The binder covers a largely helical face of a phage associated protein from Neisseriaceae, where nonpolar side chains lie among charged ones. It is a nanobody, numbered sequentially along its chain. Every structure and effect described here comes from computational prediction, and none is measured.

Target: MHTFDLTWGLPHNGRTCRRAVLRPLTIGGELAAIAEIDELPPLADDAAASAQTERGVRETLIYWSHQISIEGVPPDVLTADYLMDNLVSEDYKQILGEMAILVKKSTAASDGHAPDETAAQAETGA

Starting binder: QVQLQESGGGLVQAGGSLRLSCTASGRTSRINFMGWFRQAPGKEREFVATVSWLVDFTDYADSVKGRFTISRDNAKNTVYLQMNSLKPEDTAVYYCAAASLLGDLLRGEKVYWGQGTQVTVSS

Predicted structure:
Amino acid sequence: MHTFDLTWGLPHNGRTCRRAVLRPLTIGGELAAIAEIDELPPLADDAAASAQTERGVRETLIYWSHQISIEGVPPDVLTADYLMDNLVSEDYKQILGEMAILVKKSTAASDGHAPDETAAQAETGA
Amino acid sequence: QVQLQESGGGLVQAGGSLRLSCTASGRTSRINFMGWFRQAPGKEREFVATVSWLVDFTDYADSVKGRFTISRDNAKNTVYLQMNSLKPEDTAVYYCAAASLLGDLLRGEKVYWGQGTQVTVSS
């Protein structure tokens, strides 16, 4: 679980909501995202660059809709379409950075769950 | 299918520089992130760097920050890894990686892989 505040935030009911919680994607969330992506119209391999960019962002937002919560925005409002219309580019890039932090937390916890092993390895030179 | 072809590996003295390249071909419309992993003998493959194909975003492993720079040339479907201030511990096979999602790339899951290029840093 990773909590942060969006710089610009998202609008709901006349308020600007900034407090975000990013969680690892659940199996159920992943399957739901895959199903939603499968329903999107096919994109030709020679599609214009702008269409390719829009599709890449849309697929990302579909996944994020299943692993991000925003304080003050109900989960059923927090859809890929809502994010496409309301999430500014600076905040999109911020979420990418926070996603990288979340993944690194997961990796560090896995590496450190056997406490005394690192003491033996610390004697090796870099 | 996506094919990734690396180049630019070799032997270099500590403190030296190398630039790796990776060109993507095939059905690349679903690739949103490209990057690099490395695997030293007897060690697990580890993340090095990634760049978004869509927006101005990069991320690096802590061990290479400030020394390595990833960049892209969308017109050539190519990413580059500029490796400066190389150390013997940077010796590894470097693999190009491509994925649709940042989390997948960072974990090395659901990733298209290149064949690898050897980088050897002598002291």

Each candidate makes one or more swaps in the reference, the best binder up to that point.

## Candidate 1

Should p.Asp56Gln + p.Asp59Gln + p.Leu101Ala be adopted, the target is predicted to be held more weakly. In CDR2, Gln56 grazes the target's Lys93 as aspartate does, while Gln59 trades a salt bridge with target Lys104 for contact with Ala100. In CDR3, Ala101 loses the target's Tyr63. The pose shifts, and no single swap can be blamed.

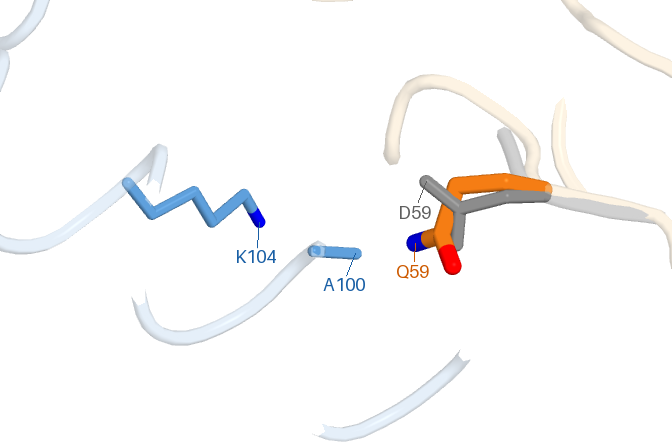
The p.Asp59Gln swap, old side chain gray and new orange, with target Ala100 and Lys104 in blue. Here and below, any dashes link polar atoms that lie close in one sampled model; some don't hold up in repeat predictions, and the text doesn't count them.

## Candidate 2

p.Leu105Phe versus the reference: stronger predicted binding. Neither side chain at this CDR3 position steadily touches the target, but the pose shifts and the binder's framework Phe47 meets target Lys104. The benefit is presumably indirect, and the swap is kept.

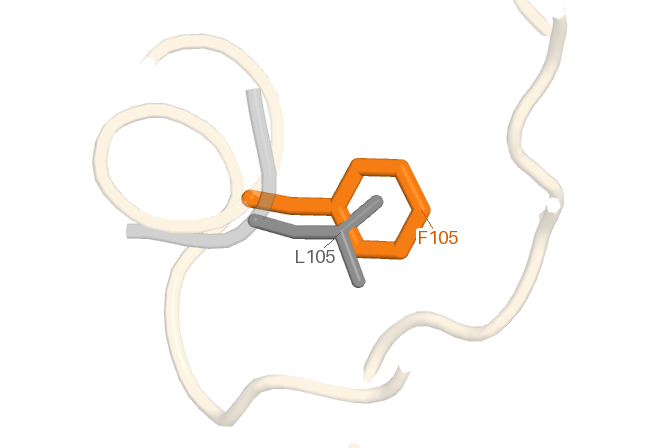
The p.Leu105Phe swap, with no target residue close enough to draw.

## Candidate 3

The binder bearing p.Arg107Trp is expected to stick far worse than the reference. The CDR3 arginine only brushes target Val103, whereas tryptophan rests against target Thr107. In the shifted pose, binder Asn32 gains target Gly56, but binder Phe47 loses Lys104. The bulky ring may displace the binder.

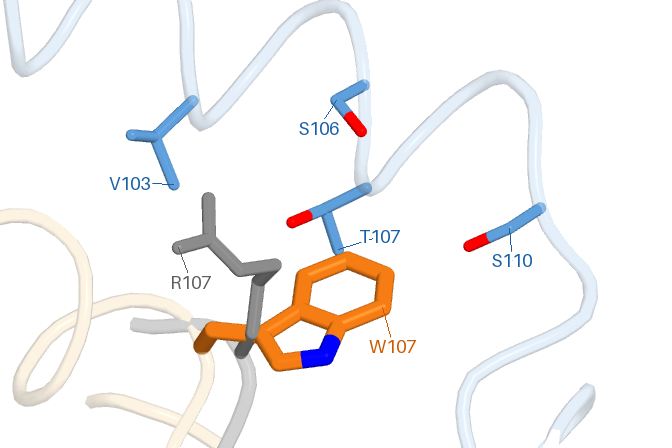
The p.Arg107Trp swap with target Val103, Ser106, Thr107 and Ser110.

## Candidate 4

Introduced into the binder, p.Leu102Gly severely compromises predicted affinity. This CDR3 leucine lies against the target's Leu96 and Met99. With glycine, the binder takes a different pose, and the position merely skims target Leu25 and Tyr63. The leucine probably serves as a hydrophobic anchor.

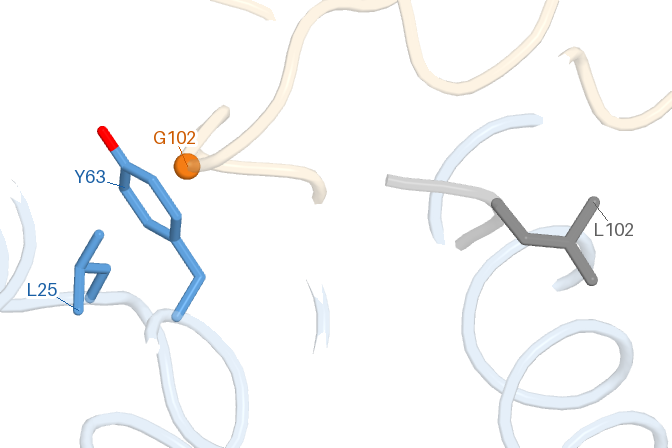
The p.Leu102Gly swap with target Leu25 and Tyr63, the old binder laid onto the new pose.

## Candidate 5

Should p.Gly103Ala be adopted, the modelled hold on the target tightens. Glycine in CDR3 has only glancing contact with target Met99 and Val103, while alanine settles against Met99. Its methyl group likely fills a small nonpolar gap and may steady the loop. The swap joins the reference.

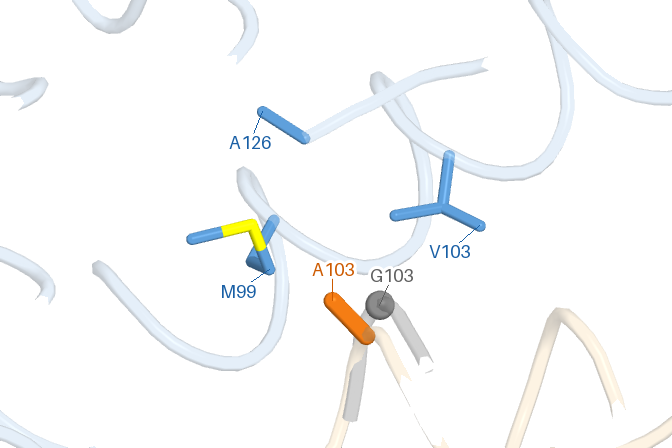
The p.Gly103Ala swap with target Met99, Val103 and Ala126.

## Candidate 6

p.Leu101Ile versus the reference: weaker computed binding. Isoleucine keeps the target's Tyr63 and adds Thr60, but the pose shifts and binder Leu54 loses target Gly56. Branching close to the backbone may fit this CDR3 position poorly.

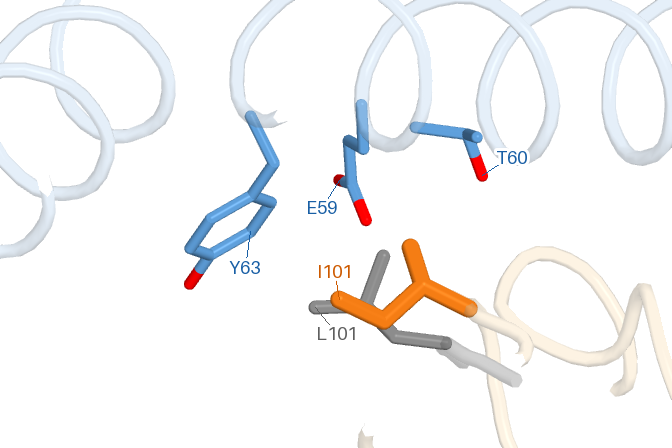
The p.Leu101Ile swap with target Glu59, Thr60 and Tyr63.

## Candidate 7

The binder bearing p.Trp53Met is predicted to stick better than the reference. Neither residue at this CDR2 position makes lasting contact with the target, and binder Arg27 loses target Asp45. The contacts do not explain the gain. Met53 is carried forward.

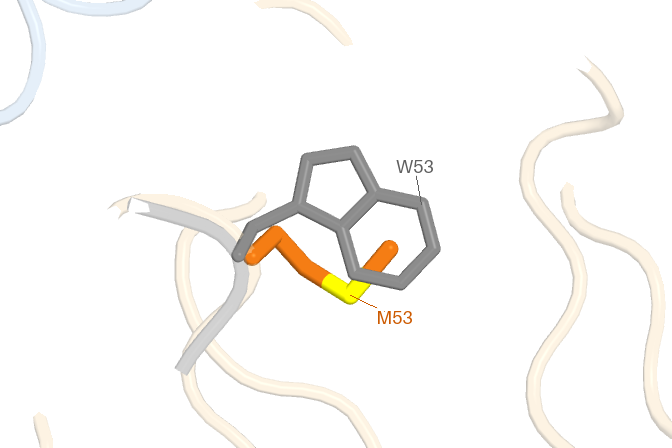
The p.Trp53Met swap, with no target residue near enough to show.

## Candidate 8

Introduced together, p.Arg30Ser + p.Leu54Asn + p.Leu101Tyr improve the predicted affinity. Ser30 in CDR1 gives up a salt bridge with target Glu59, and Asn54 in CDR2 keeps target Thr53 and Gly56 but loses Val57. Where leucine meets only the target's Tyr63, Tyr101 also contacts Trp64 and Gln67, hydrogen bonding to both.

As the pose shifts, binder Asn32 forms a hydrogen bond with target Glu59, and binder Asp104 nears the like-charged target Glu30. Tyrosine's ring and hydroxyl plausibly suit this aromatic and polar patch, but its share is not isolated. All three swaps are kept.

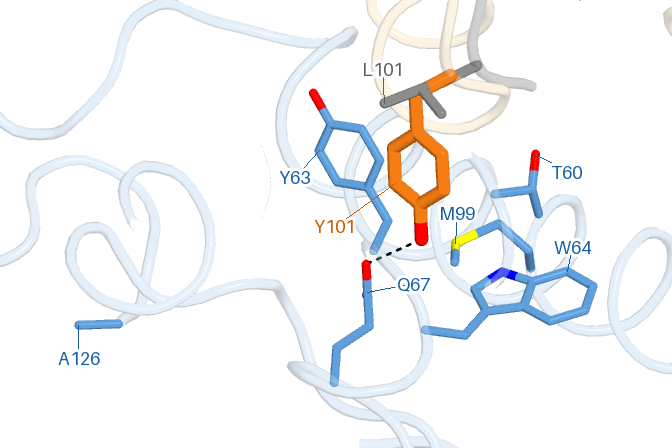
The p.Leu101Tyr swap with target residues including Tyr63, Trp64 and Gln67.

## Candidate 9

Should p.Phe57Asn + p.Asp59Gly + p.Asp104Asn be adopted, the target is expected to be held far more weakly. In CDR2, Asn57 keeps target Leu96 but loses Gly97, and Gly59 forfeits the salt bridge with target Lys104. The pose shifts, and binder Tyr60 loses its backbone hydrogen bond to that lysine. Asn104 in CDR3 removes the like-charge pairing with target Glu30, but any relief seems outweighed by the combined losses.

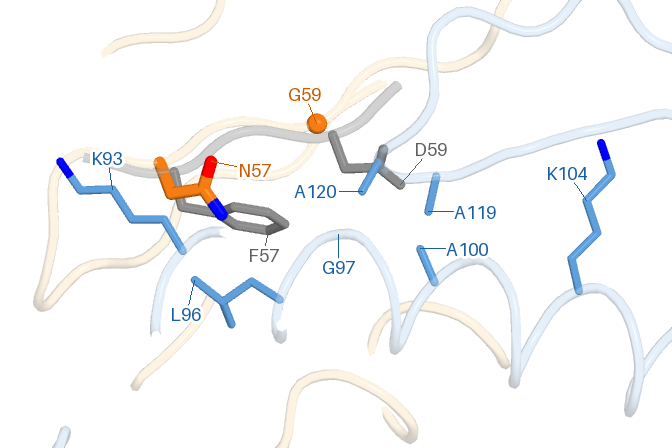
The p.Phe57Asn + p.Asp59Gly swaps with target residues including Leu96, Gly97 and Lys104.

## Candidate 10

p.Val55Tyr versus the reference: weaker predicted binding. Like valine, tyrosine at this CDR2 position contacts target Tyr92 and Lys93. It adds Val57 and a hydrogen bond to Ser89, and binder Asp56 gains a salt bridge with Lys93. Yet the pose shifts and binder Asn32 loses target Gly56. The site may favor a compact side chain over these extra contacts.

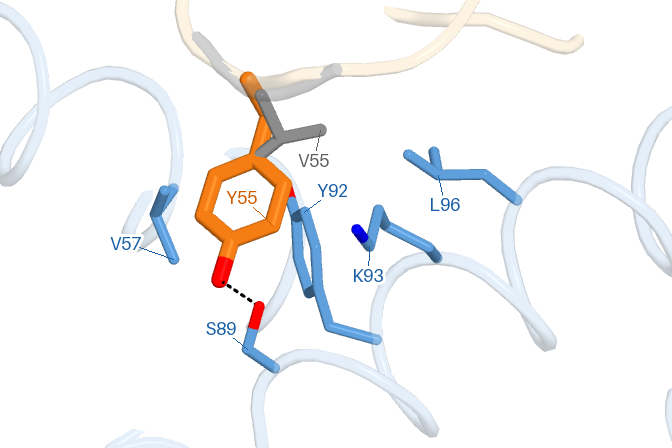
The p.Val55Tyr swap with target Val57, Ser89, Tyr92, Lys93 and Leu96.

## Candidate 11

The binder bearing p.Asp59Asn is predicted to stick about as well as the reference. A hydrogen bond replaces the salt bridge with target Lys104, suggesting that a short polar partner suffices without the charge. Asp59 stays.

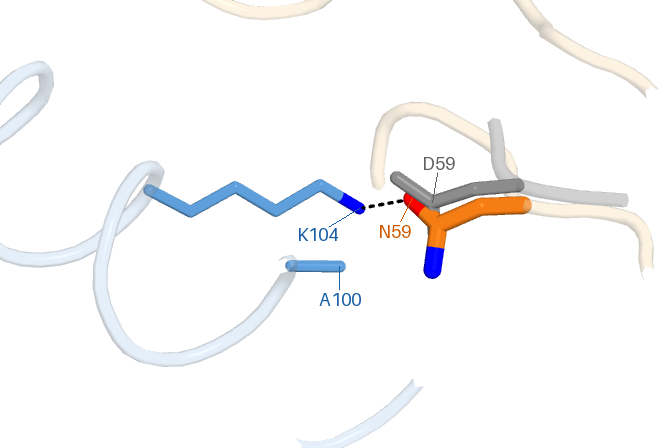
The p.Asp59Asn swap with target Ala100 and Lys104.

## Candidate 12

Introduced together, p.Phe33Ser + p.Tyr101Thr + p.Arg107Ser compromise the computed affinity. Ser33 in CDR1 loses target Leu96, Ser107 loses target Val103, and Thr101 keeps Tyr63 but no longer reaches Trp64 or Gln67. The pose shifts. Shortening three side chains probably leaves too little surface covered, though their separate costs are unknown.

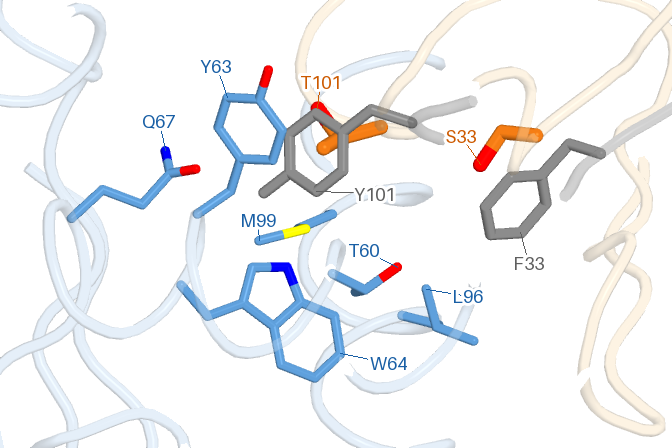
The p.Tyr101Thr + p.Phe33Ser swaps with target residues including Tyr63, Trp64, Gln67 and Leu96.

## Candidate 13

Should p.Ser30Arg be adopted, the target is predicted to be held about equally tightly. Serine hardly reaches target Glu59, while the restored arginine forms salt bridges with both Asp38 and Glu59 in a shifted pose. The cost of taking these charges out of water may cancel their attraction. Ser30 remains.

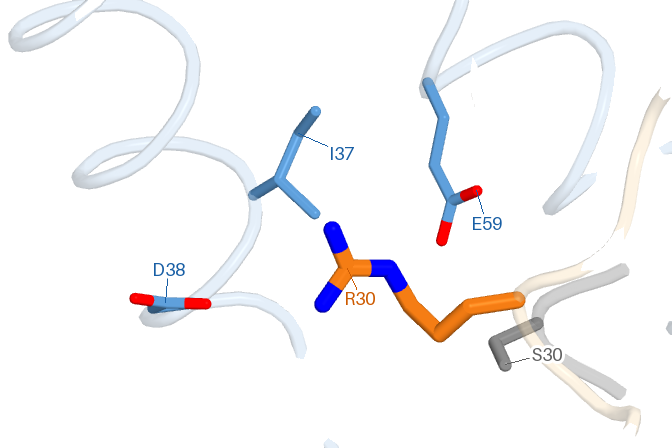
The p.Ser30Arg swap with target Ile37, Asp38 and Glu59.

## Candidate 14

p.Phe57Tyr versus the reference: roughly equivalent modelled binding. Both rings lie over target Leu96 and Gly97, and tyrosine adds a hydrogen bond to the Leu96 backbone as the pose shifts. The ring appears to matter more than the hydroxyl, and Phe57 stays.

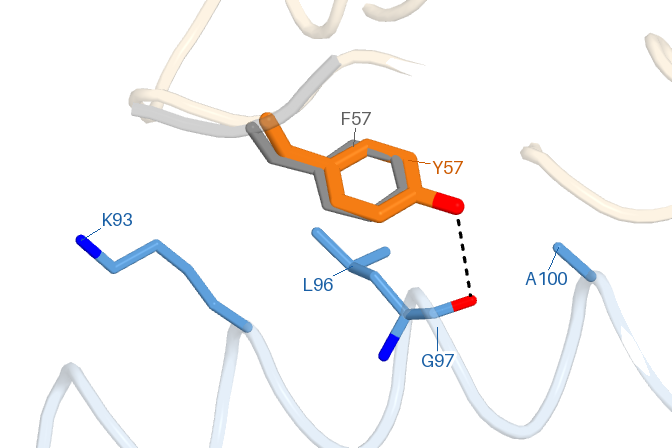
The p.Phe57Tyr swap with target Lys93, Leu96, Gly97 and Ala100.

## Candidate 15

The binder bearing p.Val55Lys is expected to stick far worse than the reference. Valine nestles against target Tyr92 and Lys93, but the lysine variant cannot be placed reliably, so its contacts are unknown. A long, positive side chain beside Lys93 is a plausible cause.

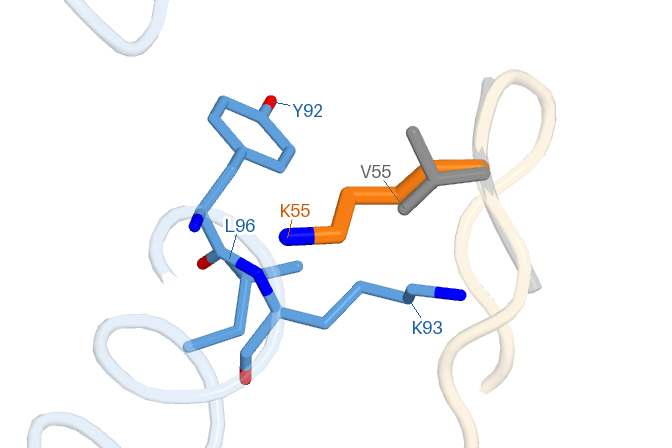
The p.Val55Lys swap, laid onto the earlier design's pose, with target Tyr92, Lys93 and Leu96.

## Candidate 16

Introduced alone, p.Asp56Gln roughly conserves predicted affinity. The pose shifts, but either residue only grazes target Lys93, and Asp56 stays. This hints that the loss in candidate 1 comes from its other swaps, although the reference differs.

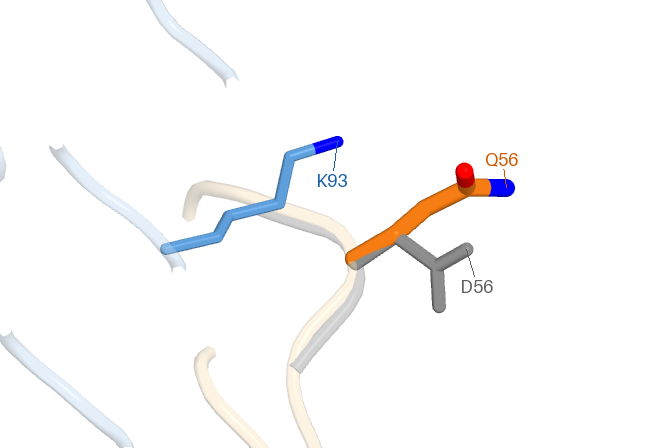
The p.Asp56Gln swap with target Lys93.

## Candidate 17

Should p.Tyr101Leu + p.Leu106Tyr + p.Arg107Ile be adopted, the predicted hold on the target becomes far weaker. Of these CDR3 residues, Leu101 keeps target Tyr63 but loses Trp64 and Gln67, Tyr106 adds target Lys104 to Ala100 and Val103, and Ile107 keeps Val103.

In the shifted pose, binder Asn32 and Tyr60 lose their hydrogen bonds to target Glu59 and Lys104, and binder Leu102 leaves target Met99. The disruption spans the interface and cannot be assigned to one swap.

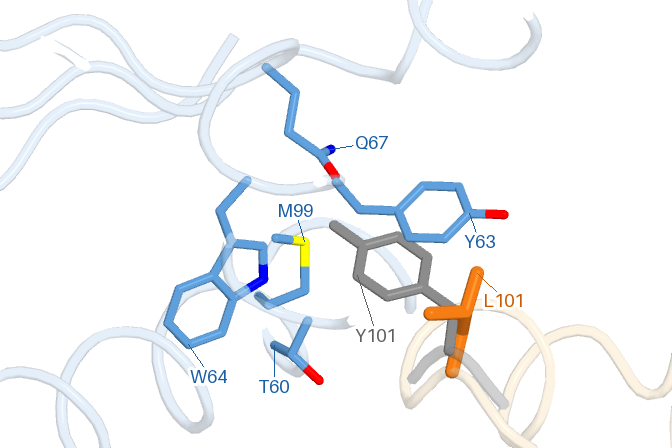
The p.Tyr101Leu swap with target Thr60, Tyr63, Trp64, Gln67 and Met99.

## What the target wants

The best design is candidate 8, carrying p.Arg30Ser + p.Trp53Met + p.Leu54Asn + p.Leu101Tyr + p.Gly103Ala + p.Leu105Phe. Its interface is modelled with confidence, and it is predicted to bind far better than the starting binder.

Final binder: QVQLQESGGGLVQAGGSLRLSCTASGRTSSINFMGWFRQAPGKEREFVATVSMNVDFTDYADSVKGRFTISRDNAKNTVYLQMNSLKPEDTAVYYCAAASYLADFLRGEKVYWGQGTQVTVSS

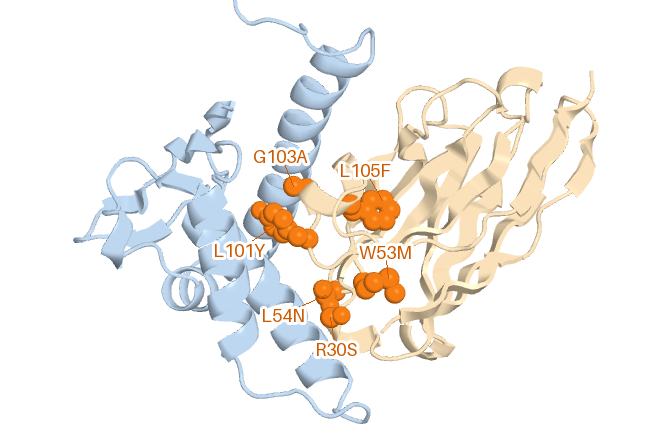
The final complex, target pale blue and binder pale orange, with side chains that differ from the start as orange spheres.

The predictions favor nonpolar cover along the target helix from Tyr92 to Val103. On the binder, that means a compact valine at 55, leucine at 102, alanine at 103 and either phenylalanine or tyrosine at 57, with Phe33, Leu106 and Arg107 completing the cover. Binder Phe105 and Met53 are also favored, despite making no steady contact.

Around that core, the models favor binder Tyr101 against target Tyr63, Trp64 and Gln67, though it is only ever tested alongside other swaps. Target Lys104 accepts aspartate or asparagine at binder position 59, supported by binder Phe47 and the Tyr60 backbone. Binder Asn32 and Lys110 pair with target Glu59 and Glu30, respectively.

The predictions disfavor glycine at binder position 102, tyrosine or lysine at 55, isoleucine at 101 and tryptophan at 107. Extra salt bridges and hydrogen bonds do not reliably improve predicted binding, and contacts gained at the expense of existing ones often accompany a loss.